Review of an antibody Fv designed against an HMA domain-containing protein

The starting design is an antibody Fv that sits across a helix and a neighboring strand of its target, an HMA domain-containing protein from Bacteria candidate phyla. All structures and binding outcomes here are computer predictions, not measurements.

Target: MKIQWTIDKMKCDGCVETIAQALLLVDGLSDVTVDLNSKSVAFTADHQAAVDAARQALQAAGFPARG

Starting design: VH: QVQLQQSGPEVVKPGASVKMSCKASGYDFTDFYMHWVRQKPGQGLDWIGYISPSDGDTDYDEKFKGKATLTSDTSTSTAYMELSSLRSEDTAVYYCARGFSKVYPFSYLAYWGQGTLVTVSS VL: DIVMTQSPDSLAVSLGERVTMNCKSSQSLYSSPFKGNKLAWYQQKPGQSPKLLIYWGRIRYSGVPDRFSGSGSGTDFTLTISSVQAEDVAVYYCQQIYSGSTFGGGTKLEIK

Modelled complex:
């Protein structure tokens, strides 16, 4: 499953590292991109549970996703 | 937009010292460590050391201790590296580079200056 | 001291081909608190400064085309370019930041 979300609060390099670390902890993600210029994250998820876990991890880190 | 603007090329004789600059813009200079990396002609990358602009804390790779001195000036958002007792094998491009972690001194180097060529010629 | 070894030293491929290049560390770079490897990949085009491609071993940095991917864990890491483009002519370096900072010797990519 290919996912691309907008992270409205991604405004600086510190945000990028925090977002990257949050996604590292989620099992079942591959091909991960964190893009500051477009304020987006993209990844491939093995299953819907990984998508749900990724969304929850980003929200818990203070970076809720739209998409 | 983060930019690292390095000083121009230097041609010096053996035994001399050189001090080069790296002027930072587009971010709070004191928030991130500044790293320096050497690249000899046709060769790879060698990490030299870092400086914390907020408190002046430095760390160096062992082979650059006594050769390189890192300083910074927060009022001008500028990092400096001085190389002493230059020899022909010190001919290289010297880069400044900044990571994207505010917390860890060693982070991935997301922003690089254009490099300063130092040529040590007899 | 962590030694980083890259292979091959150079390779030449045709446009559109898949390319893999390897980086080996003398020690594991895996950080269990972060579930990630403290490894980066950089691209240096002729006459240019290095550019960050991949960090944490597998996360693509901003603006990097999705044809670039990083994989591997522990001591063995791979950079893959799924379909080589003319602008990919460069030297590619890996870097560890697990203990200090060390770069590999580089892999030069050319187009036949």

Numbering is sequential along each chain. Antibody residues carry HC (heavy chain) or LC (light chain), and unprefixed residues are the target's.

The heavy chain gathers around D13 at one end of the helix. The light chain covers the helix from E17 to L25, while its CDR-L2 loop hydrogen-bonds along the stretch from L29 to L36, which includes the strand. Each mutant is made from and compared with the incumbent, the best design so far, initially the starting design.

Mutant 1 is LC F34→M/LC W56→S. Both original rings rest against Q21, and the tryptophan also contacts L24 and hydrogen-bonds to E17. The pair is predicted to be highly unfavorable for binding. No reliable pose emerges; lost aromatic cover over the helix is a plausible cause.

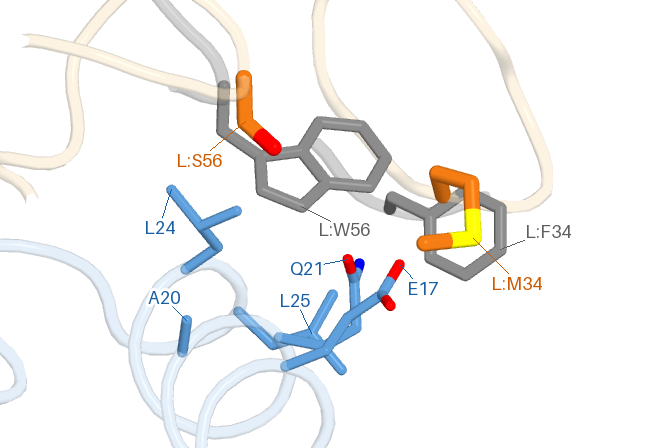
LC F34→M/LC W56→S near E17, Q21 and L24, with old side chains gray, new ones orange and target residues blue. Only one of the repeated predictions is pictured each time, with dashes for its possible hydrogen bonds; the text follows the consensus of the predictions, so the two can differ.

Mutant 2, HC Y111→F, changes a CDR-H3 tyrosine that lies against D13 and hydrogen-bonds to it. According to the structural model, it greatly decreases binding. The Fv can no longer be placed with confidence. Since only a hydroxyl is removed, its bond to D13 probably matters a great deal.

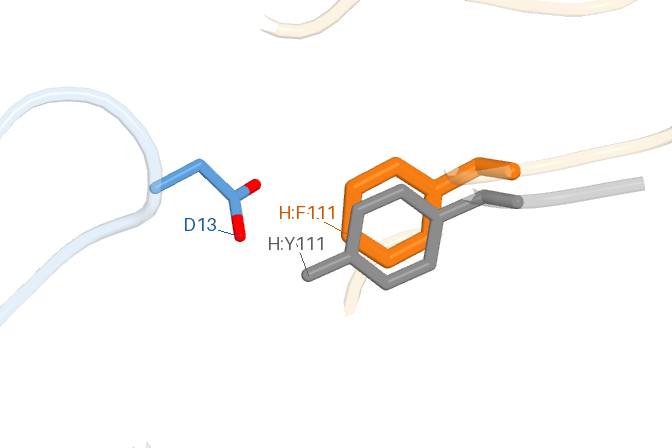
HC Y111→F beside D13.

Mutant 3 is HC R98→P/LC F34→R/LC R60→N/LC S62→R. HC R98 forms a salt bridge with D13, and LC F34 touches Q21. LC R60 pairs with D31 and bonds to V32, T33 and V34, while LC S62 contacts V34 through L36. On this combination, predicted binding suffers severely. The pose is uncertain, but removing salt bridges at both ends of the site is a likely cost.

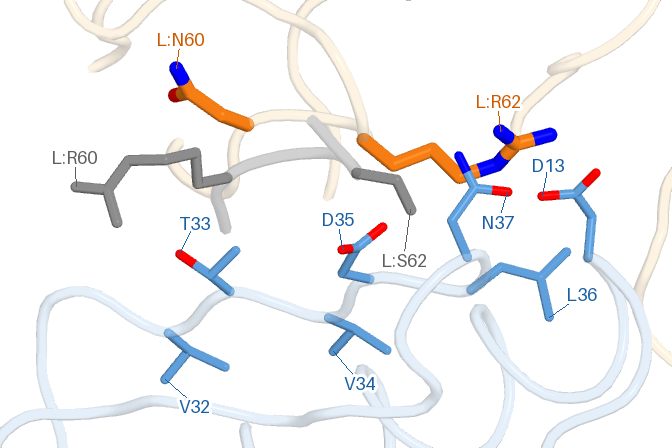
LC R60→N/LC S62→R with D13 and V32 through N37.

Mutant 4, HC Y111→S/LC S62→T, alters the tyrosine on D13 and the serine bonded to the backbone of V34 and L36. It is computed to be very unfavorable for binding, with no dependable pose. Both hydroxyls survive, but serine is probably too short to reach D13 as tyrosine does.

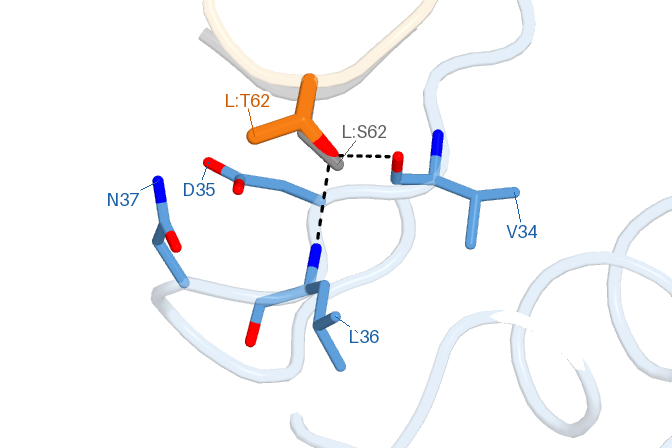
LC S62→T beside V34, D35, L36 and N37.

Mutant 5, HC F32→K/HC Y111→D, replaces two aromatics that contact D13. In the model, it sharply decreases binding and leaves the placement unresolved. The new aspartate may repel D13, although the lysine's effect cannot be separated.

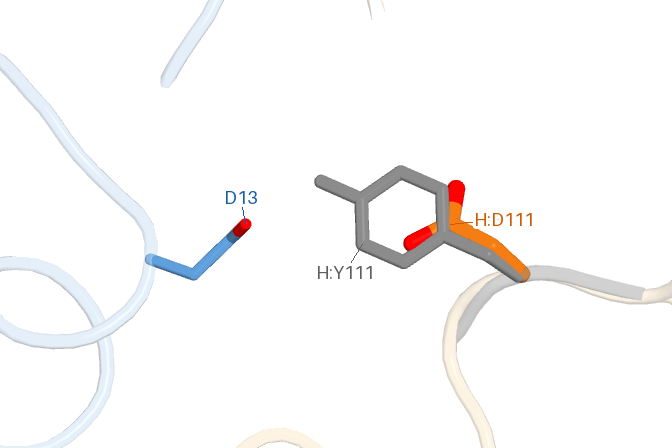
HC Y111→D near D13, overlaid on the incumbent's pose.

Mutant 6 is HC Y111→E/LC I59→T. The tyrosine bonds to D13, and the isoleucine nestles among A20, L24 and V32. Here predicted binding suffers badly. Without a trustworthy pose, the suspected causes are an acid facing D13 and a smaller, polar residue on a hydrophobic patch.

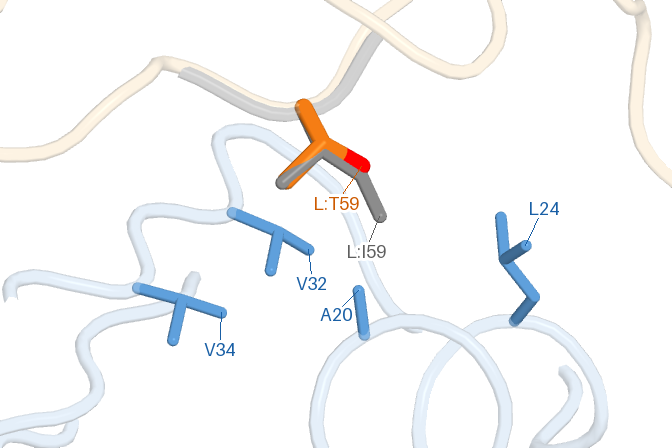
LC I59→T among A20, L24, V32 and V34, overlaid on the incumbent's pose.

Mutant 7 is LC F34→Y/LC Y55→F/LC I59→R/LC R60→T. The originals touch Q21, A20, the hydrophobic patch and D31 through V34, respectively. The set is predicted to be strongly unfavorable for binding, and yields no convincing complex. Arginine may fit the patch poorly, and threonine cannot replace the salt bridge to D31.

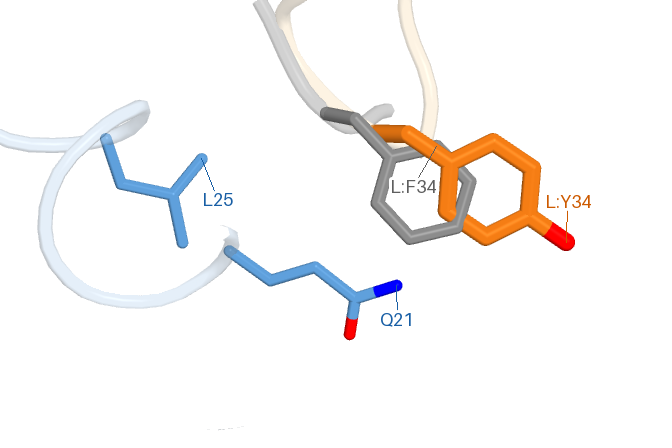
LC F34→Y near Q21 and L25, overlaid on the incumbent's pose.

Mutant 8 is HC F100→L/HC V103→D/LC P33→R/LC F34→Y. HC F100 covers D13, V16 and E17, HC V103 has no consistent contact, LC P33 grazes L25, and LC F34 meets Q21. According to the model, the combination increases binding, and it becomes the incumbent. HC L100 retains only D13, the other mutated positions keep their contact patterns, and LC W56 now also presses against E17. The smaller leucine may let the helix settle against that tryptophan, but no single mutation can take the credit.

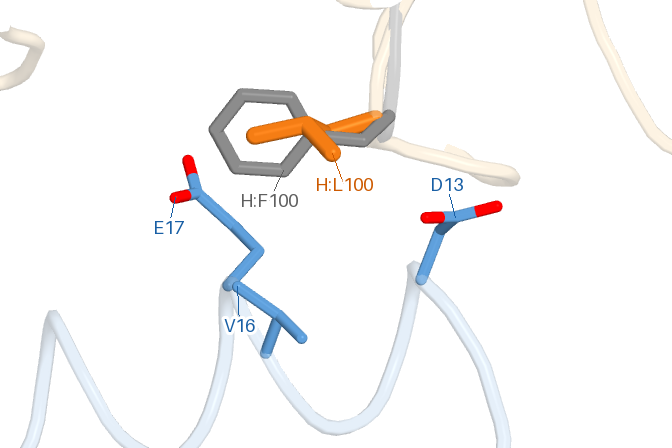
HC F100→L beside D13, V16 and E17.

Mutant 9, LC W56→T/LC I59→L, changes residues that together cover E17, A20, Q21, L24 and V32. With this pair, predicted binding suffers heavily, and no firm pose is found. Both mutants that shrink LC W56 fare poorly, suggesting that its broad ring matters, though neither isolates it.

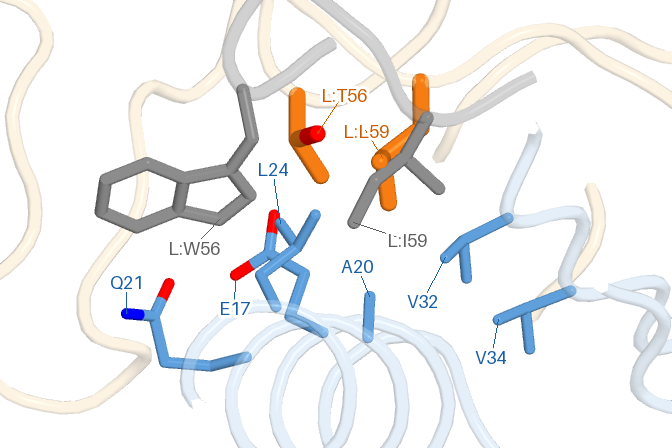
LC W56→T/LC I59→L with E17, A20, Q21, L24 and V32.

Mutant 10 is LC R60→K/LC Y61→L. The arginine engages D31 through V34, while the tyrosine only brushes D13, T33 and V34. The change is predicted to be very unfavorable for binding, leaving the pose in doubt. Positive charge is retained, so arginine's hydrogen-bonding geometry or the tyrosine's support of the loop may be what is missing.

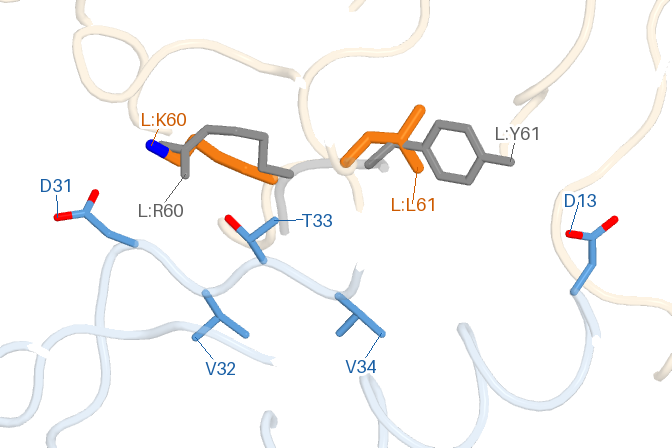
LC R60→K/LC Y61→L with D13 and D31 through V34.

Mutant 11, HC Y108→R/LC R60→Q, replaces a tyrosine that skims E17 and the arginine paired with D31. The model has it decreasing binding greatly. HC R108 gains a salt bridge to E17, and LC Q60 hydrogen-bonds to D31, V32 and T33. However, the D31 salt bridge and that position's backbone bond to V34 disappear, and HC F32 and HC Y111 lose D13. These losses apparently outweigh the gains, which include new light-chain bonds to L24 and D35.

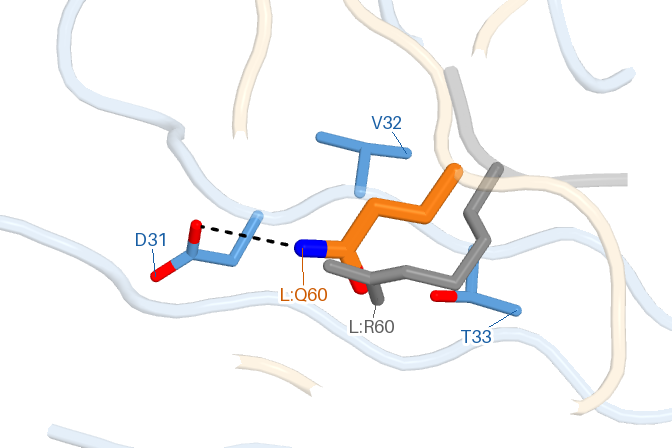
LC R60→Q beside D31, V32 and T33.

Mutant 12, HC F32→Y, adds a hydroxyl to the CDR-H1 ring resting on D13. Predicted binding is essentially unaffected, and the incumbent stays. The tyrosine only grazes D13 and G14, suggesting that close packing here contributes little.

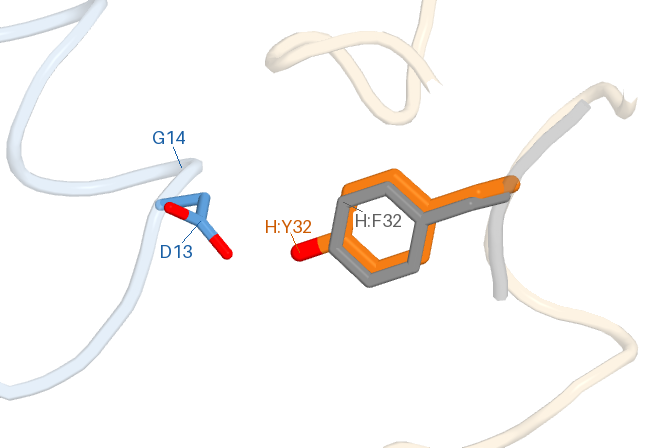
HC F32→Y beside D13 and G14.

Mutant 13 is HC Y108→F/LC R58→S. The tyrosine lightly touches E17, and the arginine hydrogen-bonds to the L29 backbone. The pair is computed to be highly unfavorable for binding. HC F108 still skims E17, but LC S58 merely brushes V32, and HC F32 loses D13. Serine's failure to reach L29 is a likely cause, though the missing tyrosine hydroxyl may contribute.

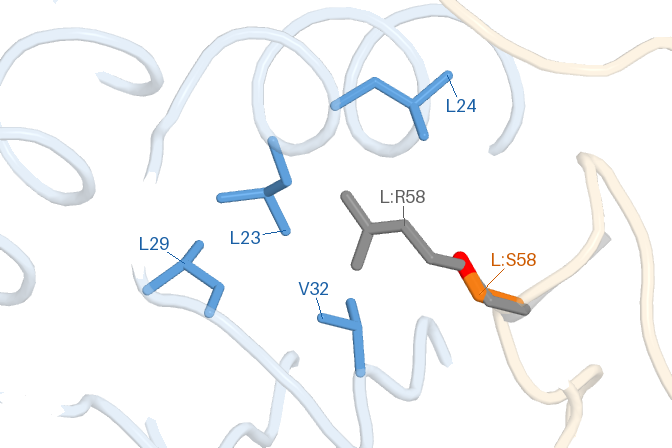
LC R58→S with L23, L24, L29 and V32.

Mutant 14, LC K35→G, removes a CDR-L1 side chain lying against L25. According to the model, it decreases binding. Glycine makes only glancing contact with L24 and L25. Lysine's long hydrocarbon stem probably supplies useful packing, and glycine may also loosen the loop.

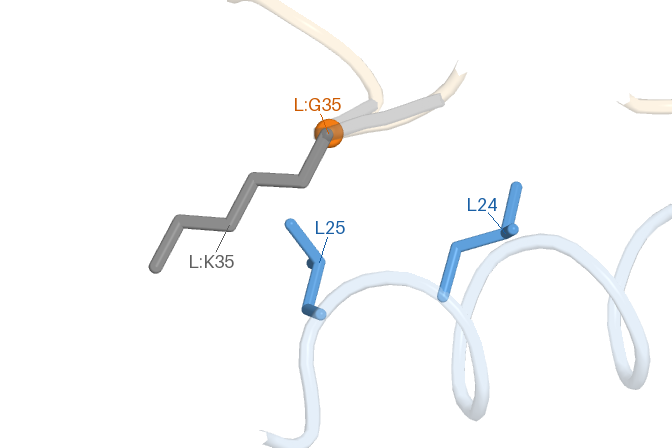
LC K35→G beside L24 and L25.

Mutant 15 is HC L100→Y/HC Y108→F/LC Y34→E/LC R60→Y. The originals contact D13, E17 (faintly), Q21 and D31 through V34, respectively. For this set, predicted binding suffers greatly. There is no credible pose to explain why, though giving up the D31 salt bridge is again a candidate.

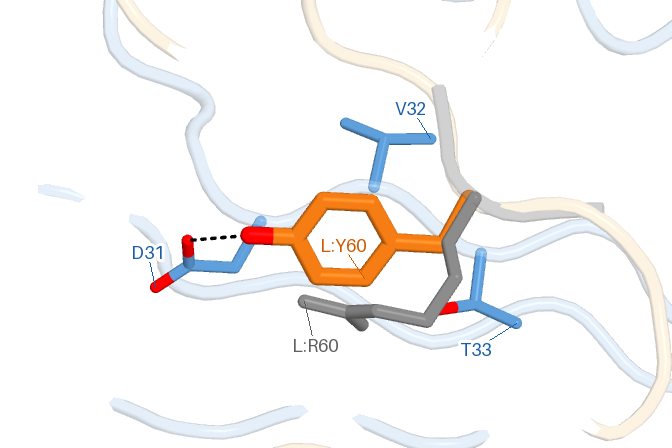
LC R60→Y beside D31, V32 and T33.

Mutant 16, HC K102→P, changes a CDR-H3 residue with no lasting target contact. It is predicted to be favorable for binding and becomes the incumbent. The proline sits against G14, and HC L100 now reaches V16. Glycine's lack of a side chain likely lets the compact ring approach closely, and proline may also stiffen the loop.

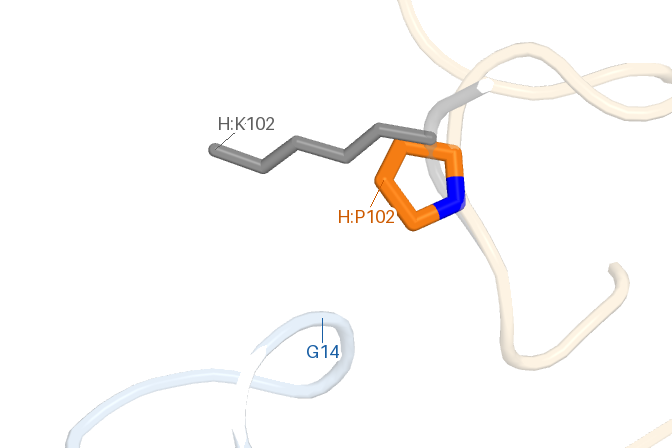
HC K102→P beside G14.

Mutant 17 is HC F32→Y/LC Y55→F. In this incumbent HC F32 has no persistent contact, and framework residue LC Y55 touches A20. According to the model, the pair increases binding, and both mutations are carried forward. HC Y32 grazes D13 and G14, while LC F55 covers A20 and V16, which HC L100 releases. LC S62 now bonds to V34 backbone to backbone. Because HC F32→Y alone is neutral in an earlier background, the gain plausibly comes from phenylalanine suiting the nonpolar helix face.

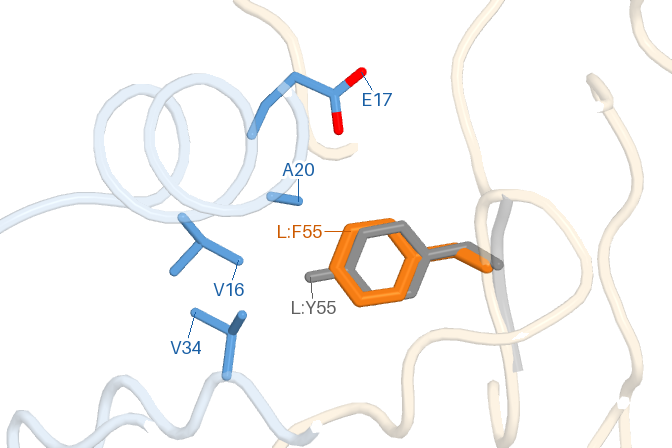
LC Y55→F with V16, E17, A20 and V34.

Mutant 18 is HC Y108→F/LC F55→W/LC R58→S/LC R60→N. The tyrosine skims E17, the phenylalanine covers V16 and A20, and the arginines hold L29 and D31 through V34. Here predicted binding suffers severely. LC W55 adds contact with E17, and bonds form from HC S101 to E17 and LC S62 to D35, but LC W56 and HC F108 lose E17. LC S58 gives up L29, and LC N60 keeps only V32 and T33. Weaker anchoring along CDR-L2 and crowding by the larger ring may both contribute.

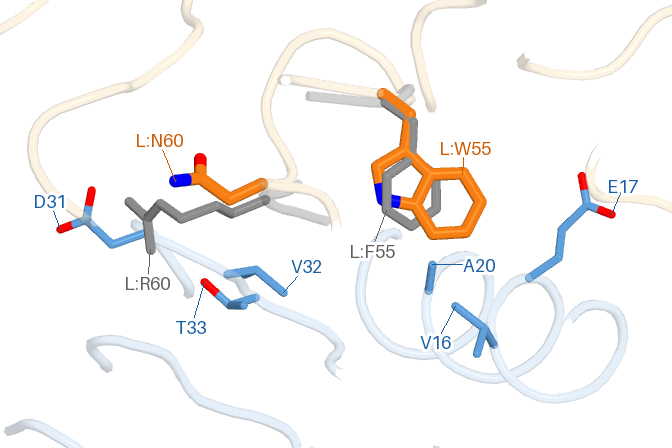
LC F55→W/LC R60→N with V16, E17, A20 and D31 through T33.

The best design is mutant 17, with a confidently modelled interface and far better predicted binding than the start. It carries HC F32→Y/HC F100→L/HC K102→P/HC V103→D and LC P33→R/LC F34→Y/LC Y55→F.

Final design: VH: QVQLQQSGPEVVKPGASVKMSCKASGYDFTDYYMHWVRQKPGQGLDWIGYISPSDGDTDYDEKFKGKATLTSDTSTSTAYMELSSLRSEDTAVYYCARGLSPDYPFSYLAYWGQGTLVTVSS VL: DIVMTQSPDSLAVSLGERVTMNCKSSQSLYSSRYKGNKLAWYQQKPGQSPKLLIFWGRIRYSGVPDRFSGSGSGTDFTLTISSVQAEDVAVYYCQQIYSGSTFGGGTKLEIK

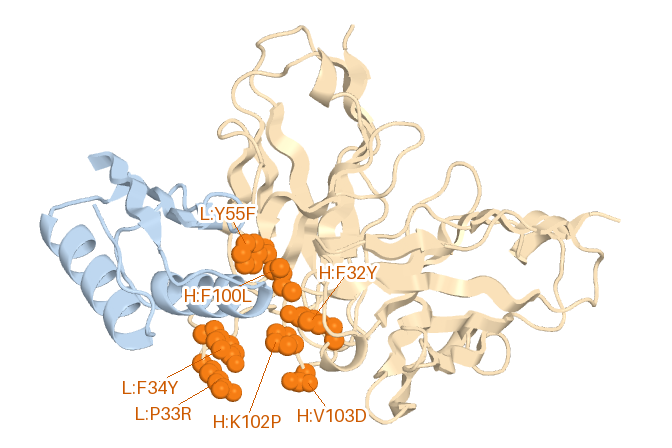
The final complex, with the target pale blue, the binder pale orange and side chains that differ from the start as orange spheres.

The predictions favor a binder that holds acidic residues at both ends of the site: D13 through HC R98 and the hydroxyl of HC Y111, and D31 through LC R60. CDR-L2 should keep its backbone bonds along the strand, with the long LC R58 reaching L29. In between, they favor nonpolar bulk from LC F55, LC W56 and LC I59, with the tryptophan also bonding to E17, an aromatic at LC 34 against Q21, and a long side chain at LC 35 against L25. Proline suits HC 102 opposite G14, while HC 32 accepts phenylalanine or tyrosine. They argue against removing the HC Y111 hydroxyl or the LC K35 side chain and, on the weaker evidence of combined mutations, against replacing the CDR-L2 arginines, shrinking LC W56, or putting polar residues at LC 59.